The target, the tRNA-binding domain of the Campylobacter jejuni phenylalanine--tRNA ligase beta subunit: LKAPDKVVVGYVKEKIKHENSDKLSICQVDIGSETLQIVCGAANVDAGQFVAVATKGAIMPNGMEIKEAKLRGVDSCGMLCSSLELGFEKINEGIMLLDESIGKLELGRPLN

The starting binder, a nanobody (VHH): EVQLVESGGGLVQPGGSLTLSCAASGSSIDDYTMAWYRQAPGKKRELVAGIIDEDYTYYMDSVKGRFTISRDNAKNSVYLQMNSLRAEDTAVYYCAANDLLRGLGDMDYWGQGTLVTVSS

Backbone model:
Amino acid sequence: LKAPDKVVVGYVKEKIKHENSDKLSICQVDIGSETLQIVCGAANVDAGQFVAVATKGAIMPNGMEIKEAKLRGVDSCGMLCSSLELGFEKINEGIMLLDESIGKLELGRPLN
Amino acid sequence: EVQLVESGGGLVQPGGSLTLSCAASGSSIDDYTMAWYRQAPGKKRELVAGIIDEDYTYYMDSVKGRFTISRDNAKNSVYLQMNSLRAEDTAVYYCAANDLLRGLGDMDYWGQGTLVTVSS
């Protein structure tokens, strides 16, 4: 498993619908050291999931740097990644959902 | 499903400018991440610029300060303003979209491309 640096295991503690979009959710994502607010457009995101979190400063395989941003008026401090966005084969529709097949699911553990 | 059609390519001298347009149909671009890619002969397709939201844009290093991506949701369109063009900008430019507001990962939808040639 060769994910970019600064991509870590996270846990979605809370998901609420973004009032200004049919597709966007506002997620509170625990990465161990802190909880990040992340806006996500994937249909499969939900509370209770372990997810791959690209944190601020991560450089994705396509060259994009993950930044803090305001998306439709709501702060977003990272990205919940699909397997394809991390350079892997397609595993899920939408974001990649983690389980113990990758080992122990310690929050904040790097996925590189 | 969104369909994307690029226009505005052509022949331009070094130092010149062009505006590329990407008209979307079938779905509103409101909830899409939009991007421009380019592919020069014999090279891999590369990300040129992306726009996740009006305040969240990305540019490859070689085009920063020269190219500007923008979107007009009312016209369901995305634009690439290209200034100070150089020979190395010669390529087929593609408009692309994904329906995940997650960054400029894999794009689900692609246009057919518009050719930009920068030559004396």

The site consisted mainly of loops and strands. The binder's CDR1 loop faced a basic patch formed by target Lys23 and Arg72, CDR2 lay along target Met64, Lys67, Ala69 and Leu71, and CDR3 reached from target Leu24 to Asn62 and the helix carrying Leu84. Residues are numbered sequentially along each chain, without an antibody scheme.

Each round compared a variant with the template, the best design up to that point. All structures and effects on binding were predicted by a model, and none was measured in a laboratory.

## Round 1: D30S and D31T

Two CDR1 aspartates became neutral. The Asp30 backbone had hydrogen-bonded to target Arg72, while Asp31 had made a salt bridge with that arginine, hydrogen-bonded to target Ser21 and rested against Lys23. The variant ranked lower and was set aside. It could not be placed reliably on the target, perhaps because acidic charge had been removed beside a basic patch.

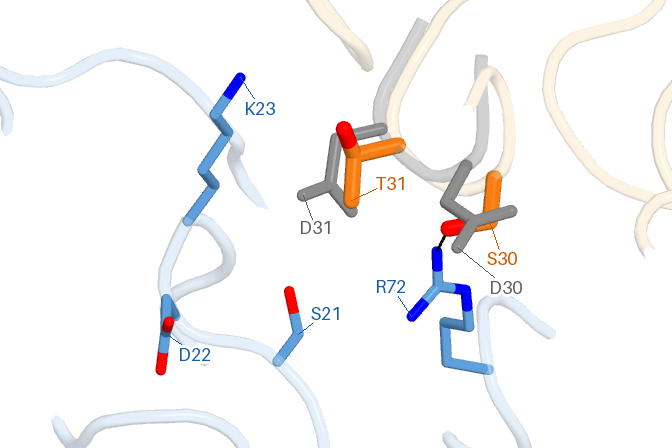
D30S and D31T are shown with old side chains in gray, new ones in orange, and target Ser21, Lys23 and Arg72 in blue. Throughout, dashed lines are the polar contacts of just the one model drawn; a bond that most other predictions lack is treated as absent in the text.

## Round 2: D31E and D99M

The salt-bridging Asp31 was lengthened to glutamate, and methionine replaced CDR3 Asp99, which had only grazed target Lys23 and Gly41. Predicted binding was essentially unchanged, so the template stayed. Glu31 kept just the bridge to target Arg72, while Met99 settled against target Lys23 and Gly41. The mutations may each have been neutral, or may have offset one another.

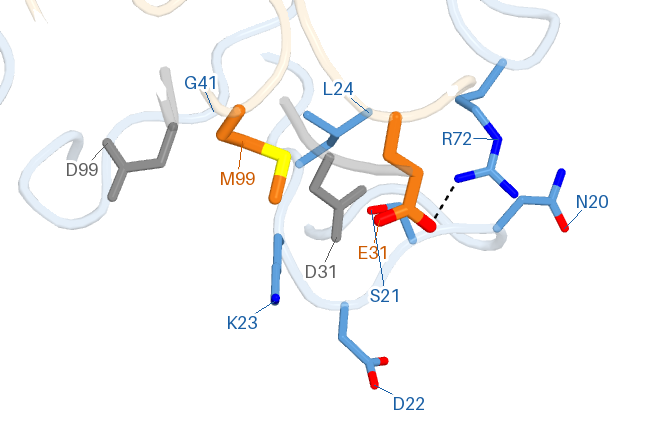
D31E and D99M appear with target Ser21, Lys23, Gly41 and Arg72.

## Round 3: L101M

Leu101 in CDR3, nestled against target Leu24 and Leu71, became methionine. This variant ranked about level and was not adopted. Met101 retained only the Leu71 contact, suggesting that touching Leu24 from this position mattered little.

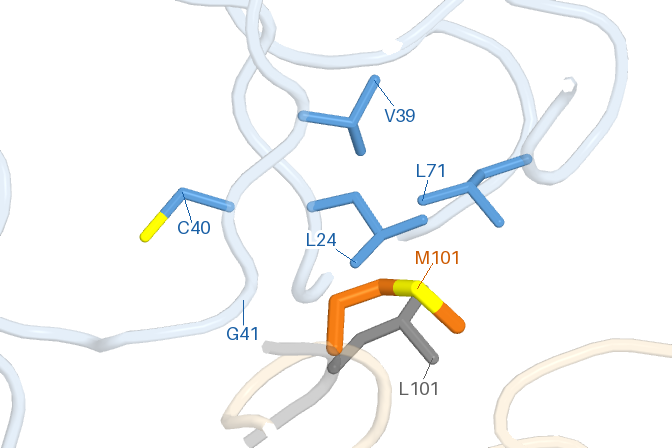
L101M is shown among target Leu24, Val39, Gly41 and Leu71.

## Round 4: Y56R

Arginine replaced CDR2 Tyr56, which had lain against target Lys67 and Ala69 and hydrogen-bonded to the Lys67 backbone. The result was a far poorer predicted binder, and it was dropped. No dependable complex emerged. Losing the ring's fit was a likely cause, possibly compounded by positive charge near a lysine.

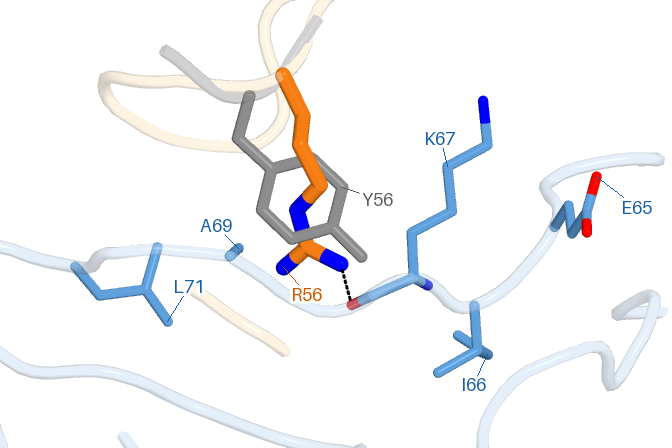
Y56R appears beside target Glu65, Lys67 and Ala69.

## Round 5: D31W

Binder Asp31, the partner of target Ser21, Lys23 and Arg72, became tryptophan. The mutation was expected to hurt and was not kept. Its binding geometry was uncertain, but only glutamate among the replacements here had preserved both the charge and the ranking, which suggested a preference for an acid.

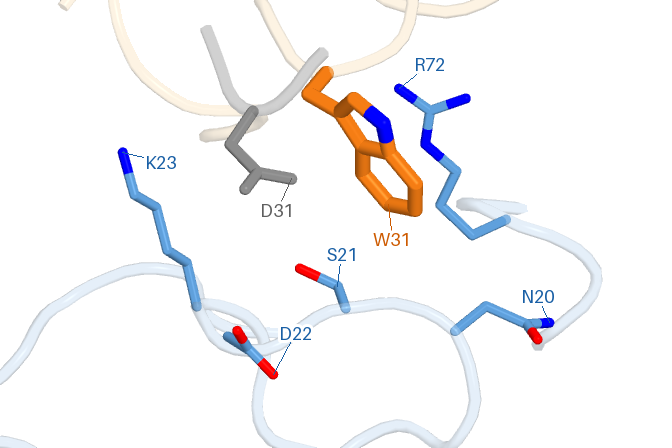
D31W is drawn with target Ser21, Lys23 and Arg72.

## Round 6: Y32Q

Tyr32 in CDR1, in marginal contact with target Lys23, was changed to glutamine. The ranking hardly moved, and the template remained. Gln32 was similarly peripheral, so the ring had probably contributed little to the interface.

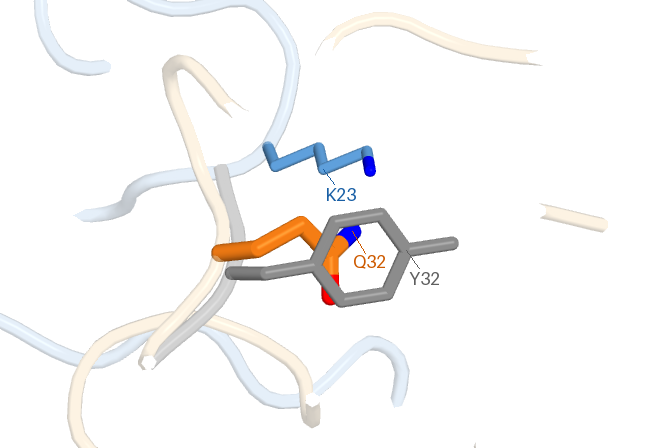
Y32Q is shown near target Lys23.

## Round 7: D99E

Binder Asp99, at the fringe of target Lys23 and Gly41, gained one methylene group. This was expected neither to help nor to hurt, leaving the starting design as the template. Glu99 merely brushed target Gly41, so a longer acid evidently found no salt bridge with the nearby lysine.

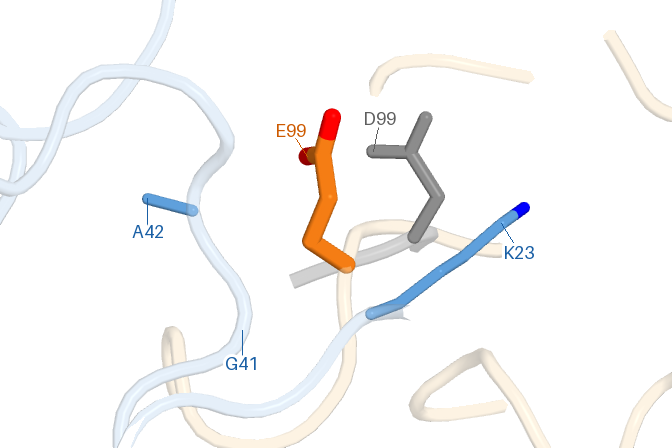
D99E appears with target Lys23, Gly41 and Ala42.

## Round 8: Y58H and G105S

Histidine replaced CDR2 Tyr58, which had leaned on target Met64, and serine replaced CDR3 Gly105, which had skimmed target Asn62 and Glu85. Together they were predicted to strengthen binding greatly, and both entered the template.

His58 hydrogen-bonded to the backbone of target Asn62 and sat against Gly63 and Met64. Ser105 also hydrogen-bonded to target Asn62 and contacted Glu85. Holding one target loop from two CDRs plausibly explained the gain, although the credit could not be divided. It came even though binder Asp30 lost its backbone bond to target Arg72 and binder Asp108 approached the like-charged target Glu93.

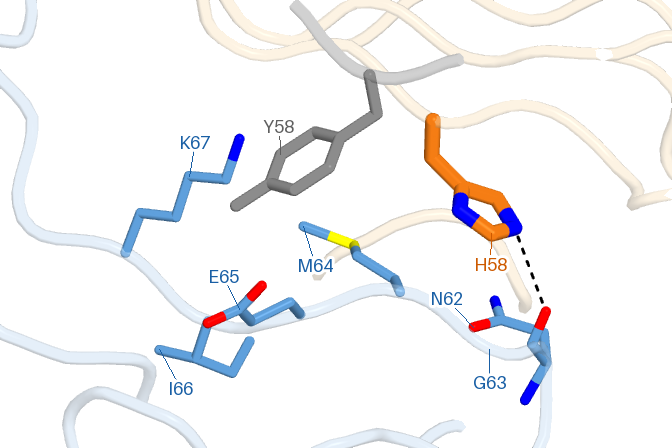
Y58H is shown beside target Asn62, Gly63 and Met64.

## Round 9: I52W

Ile52 in CDR2, which touched target Met64, was enlarged to tryptophan. The variant ranked worse, so isoleucine stayed. Trp52 still met Met64, but binder Tyr56 and His58 lost their hydrogen bonds to the target backbone at Lys67 and Asn62, respectively. The bulky ring probably displaced its neighbours, at a cost that new bonds from binder Asp30 and Asp106 did not repay.

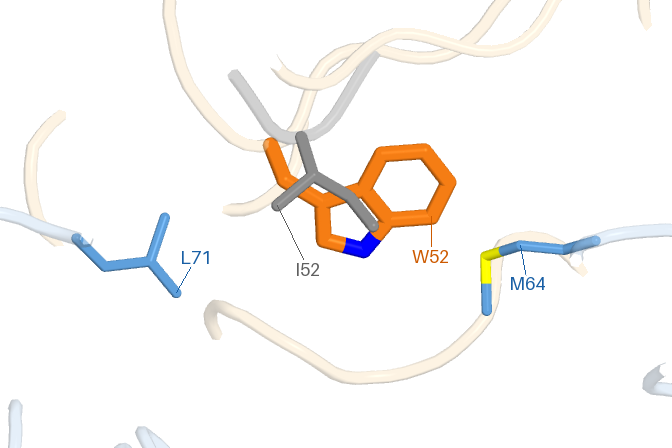
I52W is drawn with target Met64 and Leu71.

## Round 10: D55G and Y56R

Binder Asp55, scarcely in reach of target Lys67, became glycine, and Tyr56 became arginine. In this template the tyrosine had covered target Met64, Lys67 and Ala69 and hydrogen-bonded to the backbone of Glu65 and Lys67. The pair ranked far lower and was discarded. No trustworthy pose was found, as with Y56R alone, so the adjacent glycine apparently offered no rescue.

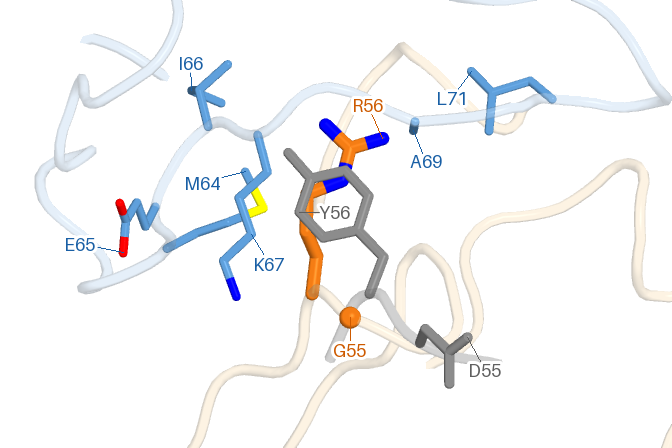
D55G and Y56R appear with target Met64, Glu65, Lys67 and Ala69.

## Round 11: L100I and S105G

Binder Leu100, whose backbone hydrogen-bonded to that of target Gly41, became isoleucine. Binder Ser105, the partner of target Asn62 and Glu85, returned to glycine. These mutations were predicted to weaken binding sharply, and neither was retained. Ile100 touched target Leu24 but lacked the backbone bond, and Gly105 only grazed target Asn62. Either lost hydrogen bond could have mattered.

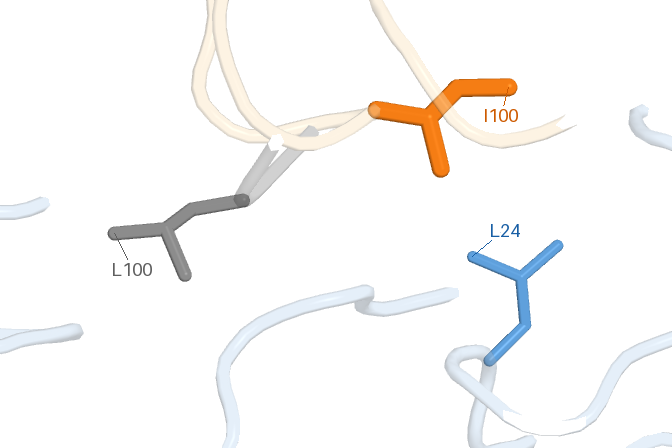
L100I is shown near target Leu24, with the old binder overlaid on the new pose.

## Round 12: D99Y

Tyrosine replaced binder Asp99, which by now had just a faint contact with target Gly41. The variant was a better predicted binder and became the template. Tyr99 lay against target Lys23 and Gly41, while binder Asp106 gained a hydrogen bond to target Ser82 and contact with Glu85. Methionine had reached the same partners as Tyr99 without a gain, though alongside D31E, so the benefit may have depended on the flat ring or on adjustments along CDR3.

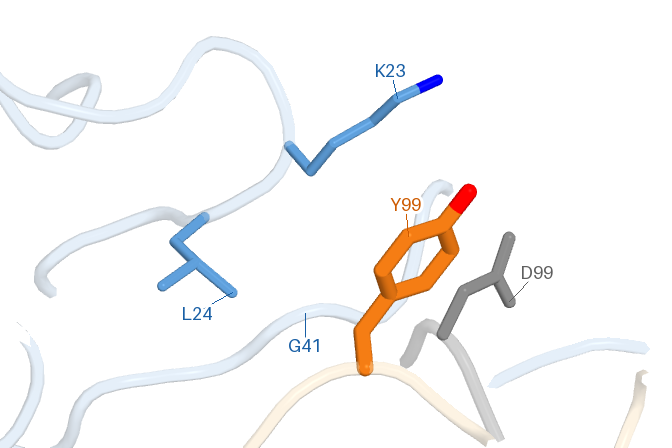
D99Y appears beside target Lys23, Leu24 and Gly41.

## Round 13: Y56L and L104H

Leucine replaced binder Tyr56, still bonded to the backbone of target Glu65 and Lys67. Histidine replaced CDR3 Leu104, which had touched target Met64 and used its backbone to bond to Glu85. The combination was expected to hurt badly and was rejected. The model could not settle on a complex. Leucine's side chain cannot hydrogen-bond as tyrosine's does, but a polar histidine beside target Met64 may also have been costly.

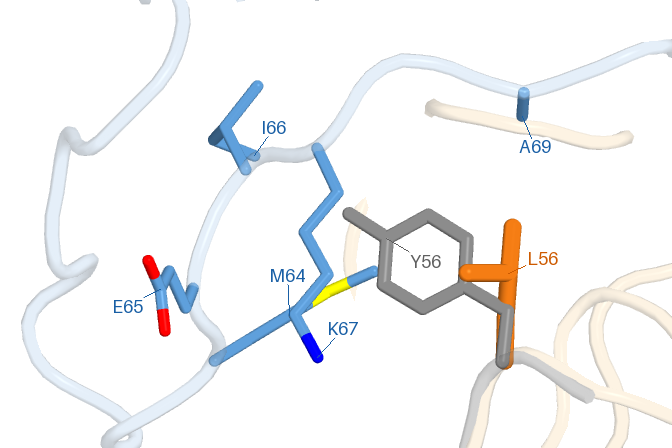
Y56L is drawn with target Met64, Glu65, Lys67 and Ala69.

## Round 14: R102G

Arg102 in CDR3, which rested on target Gly41 and Ala42, was cut back to glycine. This ranked lower, and arginine was kept. Gly102 made only glancing contacts with target Met64, Ile66 and Met79. Other contacts shifted too: binder Leu100 left target Leu24 for Ser82, and binder Asp30 gained a salt bridge to target Arg72. The arginine's packing had probably helped hold the loop in position.

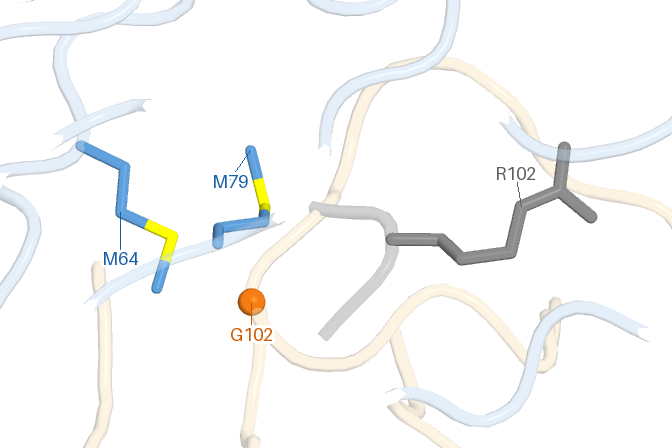
R102G is shown with target Met64 and Met79, the old binder superimposed on the new pose.

## Round 15: S105W

Binder Ser105, hydrogen-bonded to target Asn62 and through its own backbone to Glu85, became tryptophan. A much poorer predicted binder resulted, so serine stayed. Trp105 spread over target Asn62, Leu84 and Glu85 but made neither bond. Binder Asp106 traded its bond to target Ser82 for a salt bridge with Lys90, and binder Leu47 and Tyr99 lost some packing. The position seemed to suit a small polar side chain.

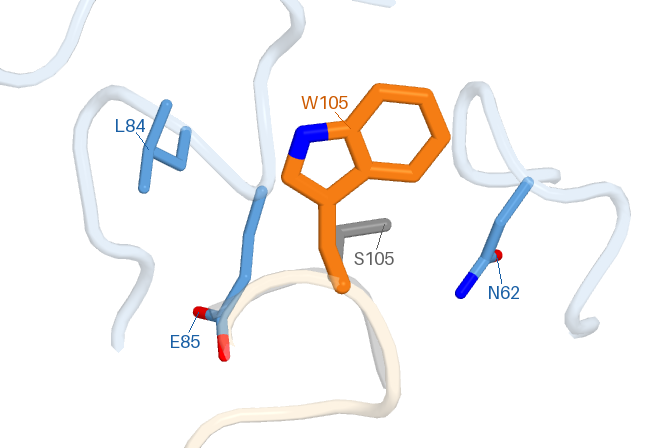
S105W appears among target Asn62, Leu84 and Glu85.

## Round 16: Y56N and Y99Q

Amides replaced two binder rings: Tyr56, which had engaged target Glu65, Lys67 and Ala69, and Tyr99, which had covered target Lys23 and Gly41. The variant ranked worse and was not carried forward. Asn56 bonded instead to the backbone of target Glu68, Gln99 kept only target Lys23, and binder Asp53 gained a bond to the backbone of target Lys70. Reduced packing at either mutated position could have explained the decline.

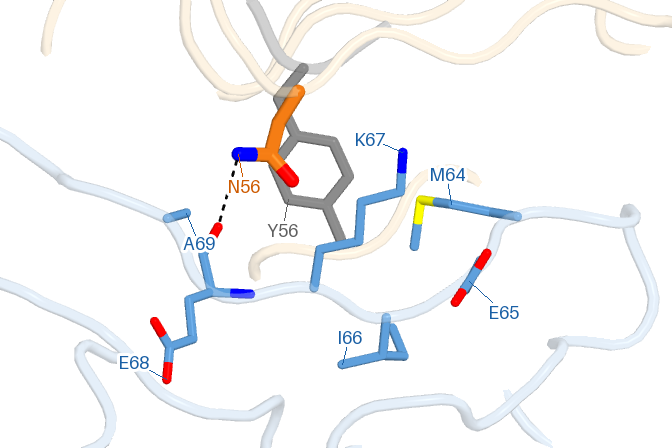
Y56N is drawn with target Glu65, Lys67, Glu68 and Ala69.

## Round 17: Y56T and D106R

Threonine replaced binder Tyr56 beside target Lys67 and Ala69. Arginine replaced CDR3 Asp106, which had hydrogen-bonded to target Ser82 and Glu85 and touched Leu84. The pair was predicted to weaken binding severely, and the template stood. With no reliable placement to inspect, loss of the tyrosine was a plausible cause, but the effect of the charge reversal remained unresolved.

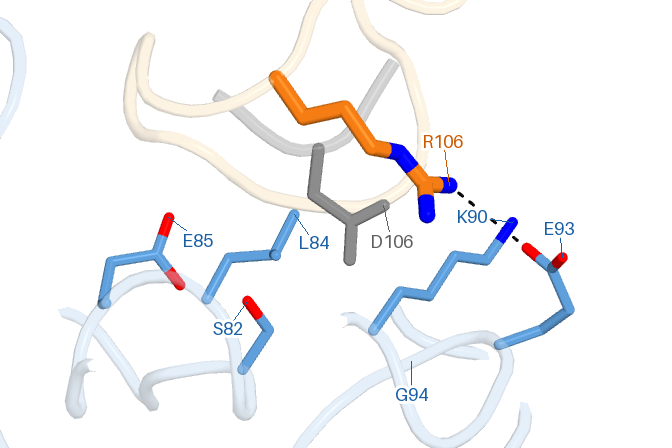
D106R is shown near target Ser82, Leu84, Glu85 and Lys90.

## Round 18: L101G

Binder Leu101, now resting only on target Leu71, became glycine. The variant ranked higher and became the template. Gly101 lightly brushed target Val39, Cys40, Gly41, Leu71, Met79 and Leu80. Binder Leu100 took over the packing against target Leu71, while binder Asp106 lost its packing against target Glu85. Since similarly sized methionine had changed little, removing bulk or freeing the backbone may have let the loop settle better.

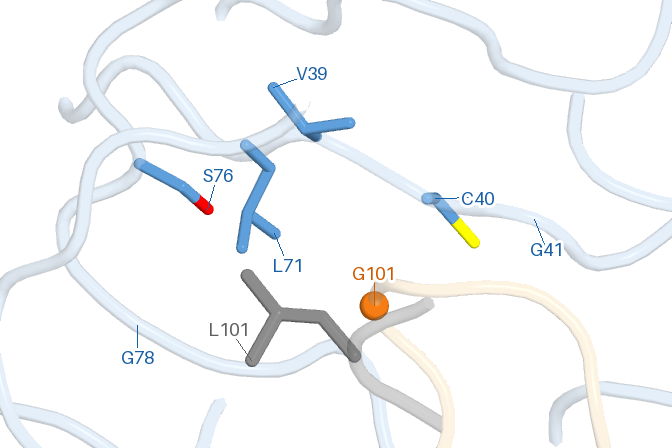
L101G appears with target Val39, Cys40, Gly41 and Leu71.

## What the predictions favored

The best design overall carried Y58H, D99Y, L101G and G105S. It ranked far better than the start, and its interface was modelled with confidence.

Its sequence: EVQLVESGGGLVQPGGSLTLSCAASGSSIDDYTMAWYRQAPGKKRELVAGIIDEDYTHYMDSVKGRFTISRDNAKNSVYLQMNSLRAEDTAVYYCAANYLGRGLSDMDYWGQGTLVTVSS

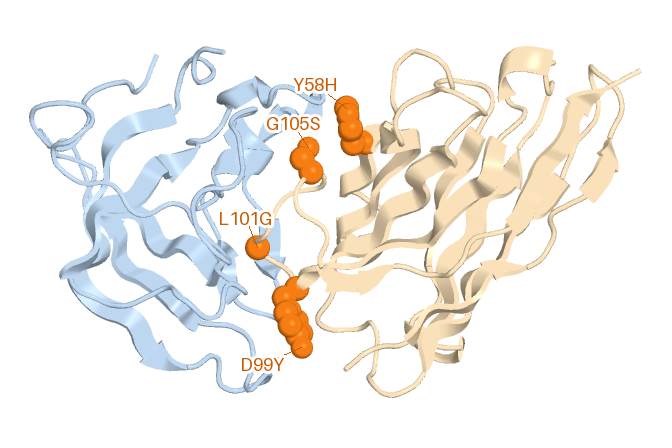
The whole final complex is shown with the target in pale blue, the binder in pale orange and the side chains that differ from the start as orange spheres.

The predictions favored an interface carried largely by CDR2 and CDR3. Tyrosine at binder position 56 combined ring packing with hydrogen bonds to the target backbone, and every variant lacking it ranked lower, although only Y56R was tested alone. Histidine at 58 and a small serine at 105 were favored as a pair around target Asn62.

Elsewhere in the binder, the model preferred an acid at 31 facing target Arg72, tyrosine at 99 against target Lys23 and Gly41, glycine at 101 and arginine's long side chain at 102. Binder Leu100 and Leu104 supplied hydrophobic contacts and Asp106 bonded to target Ser82, but these were only mutated in pairs, so their individual importance was less certain.

The predictions argued against tryptophan at binder positions 31, 52 and 105, against stripping the acids from CDR1, and against glycine at 102. Added bulk was favored where it reached an underused surface, and disfavored where it cost the hydrogen bonds to the target between Asn62 and Lys67.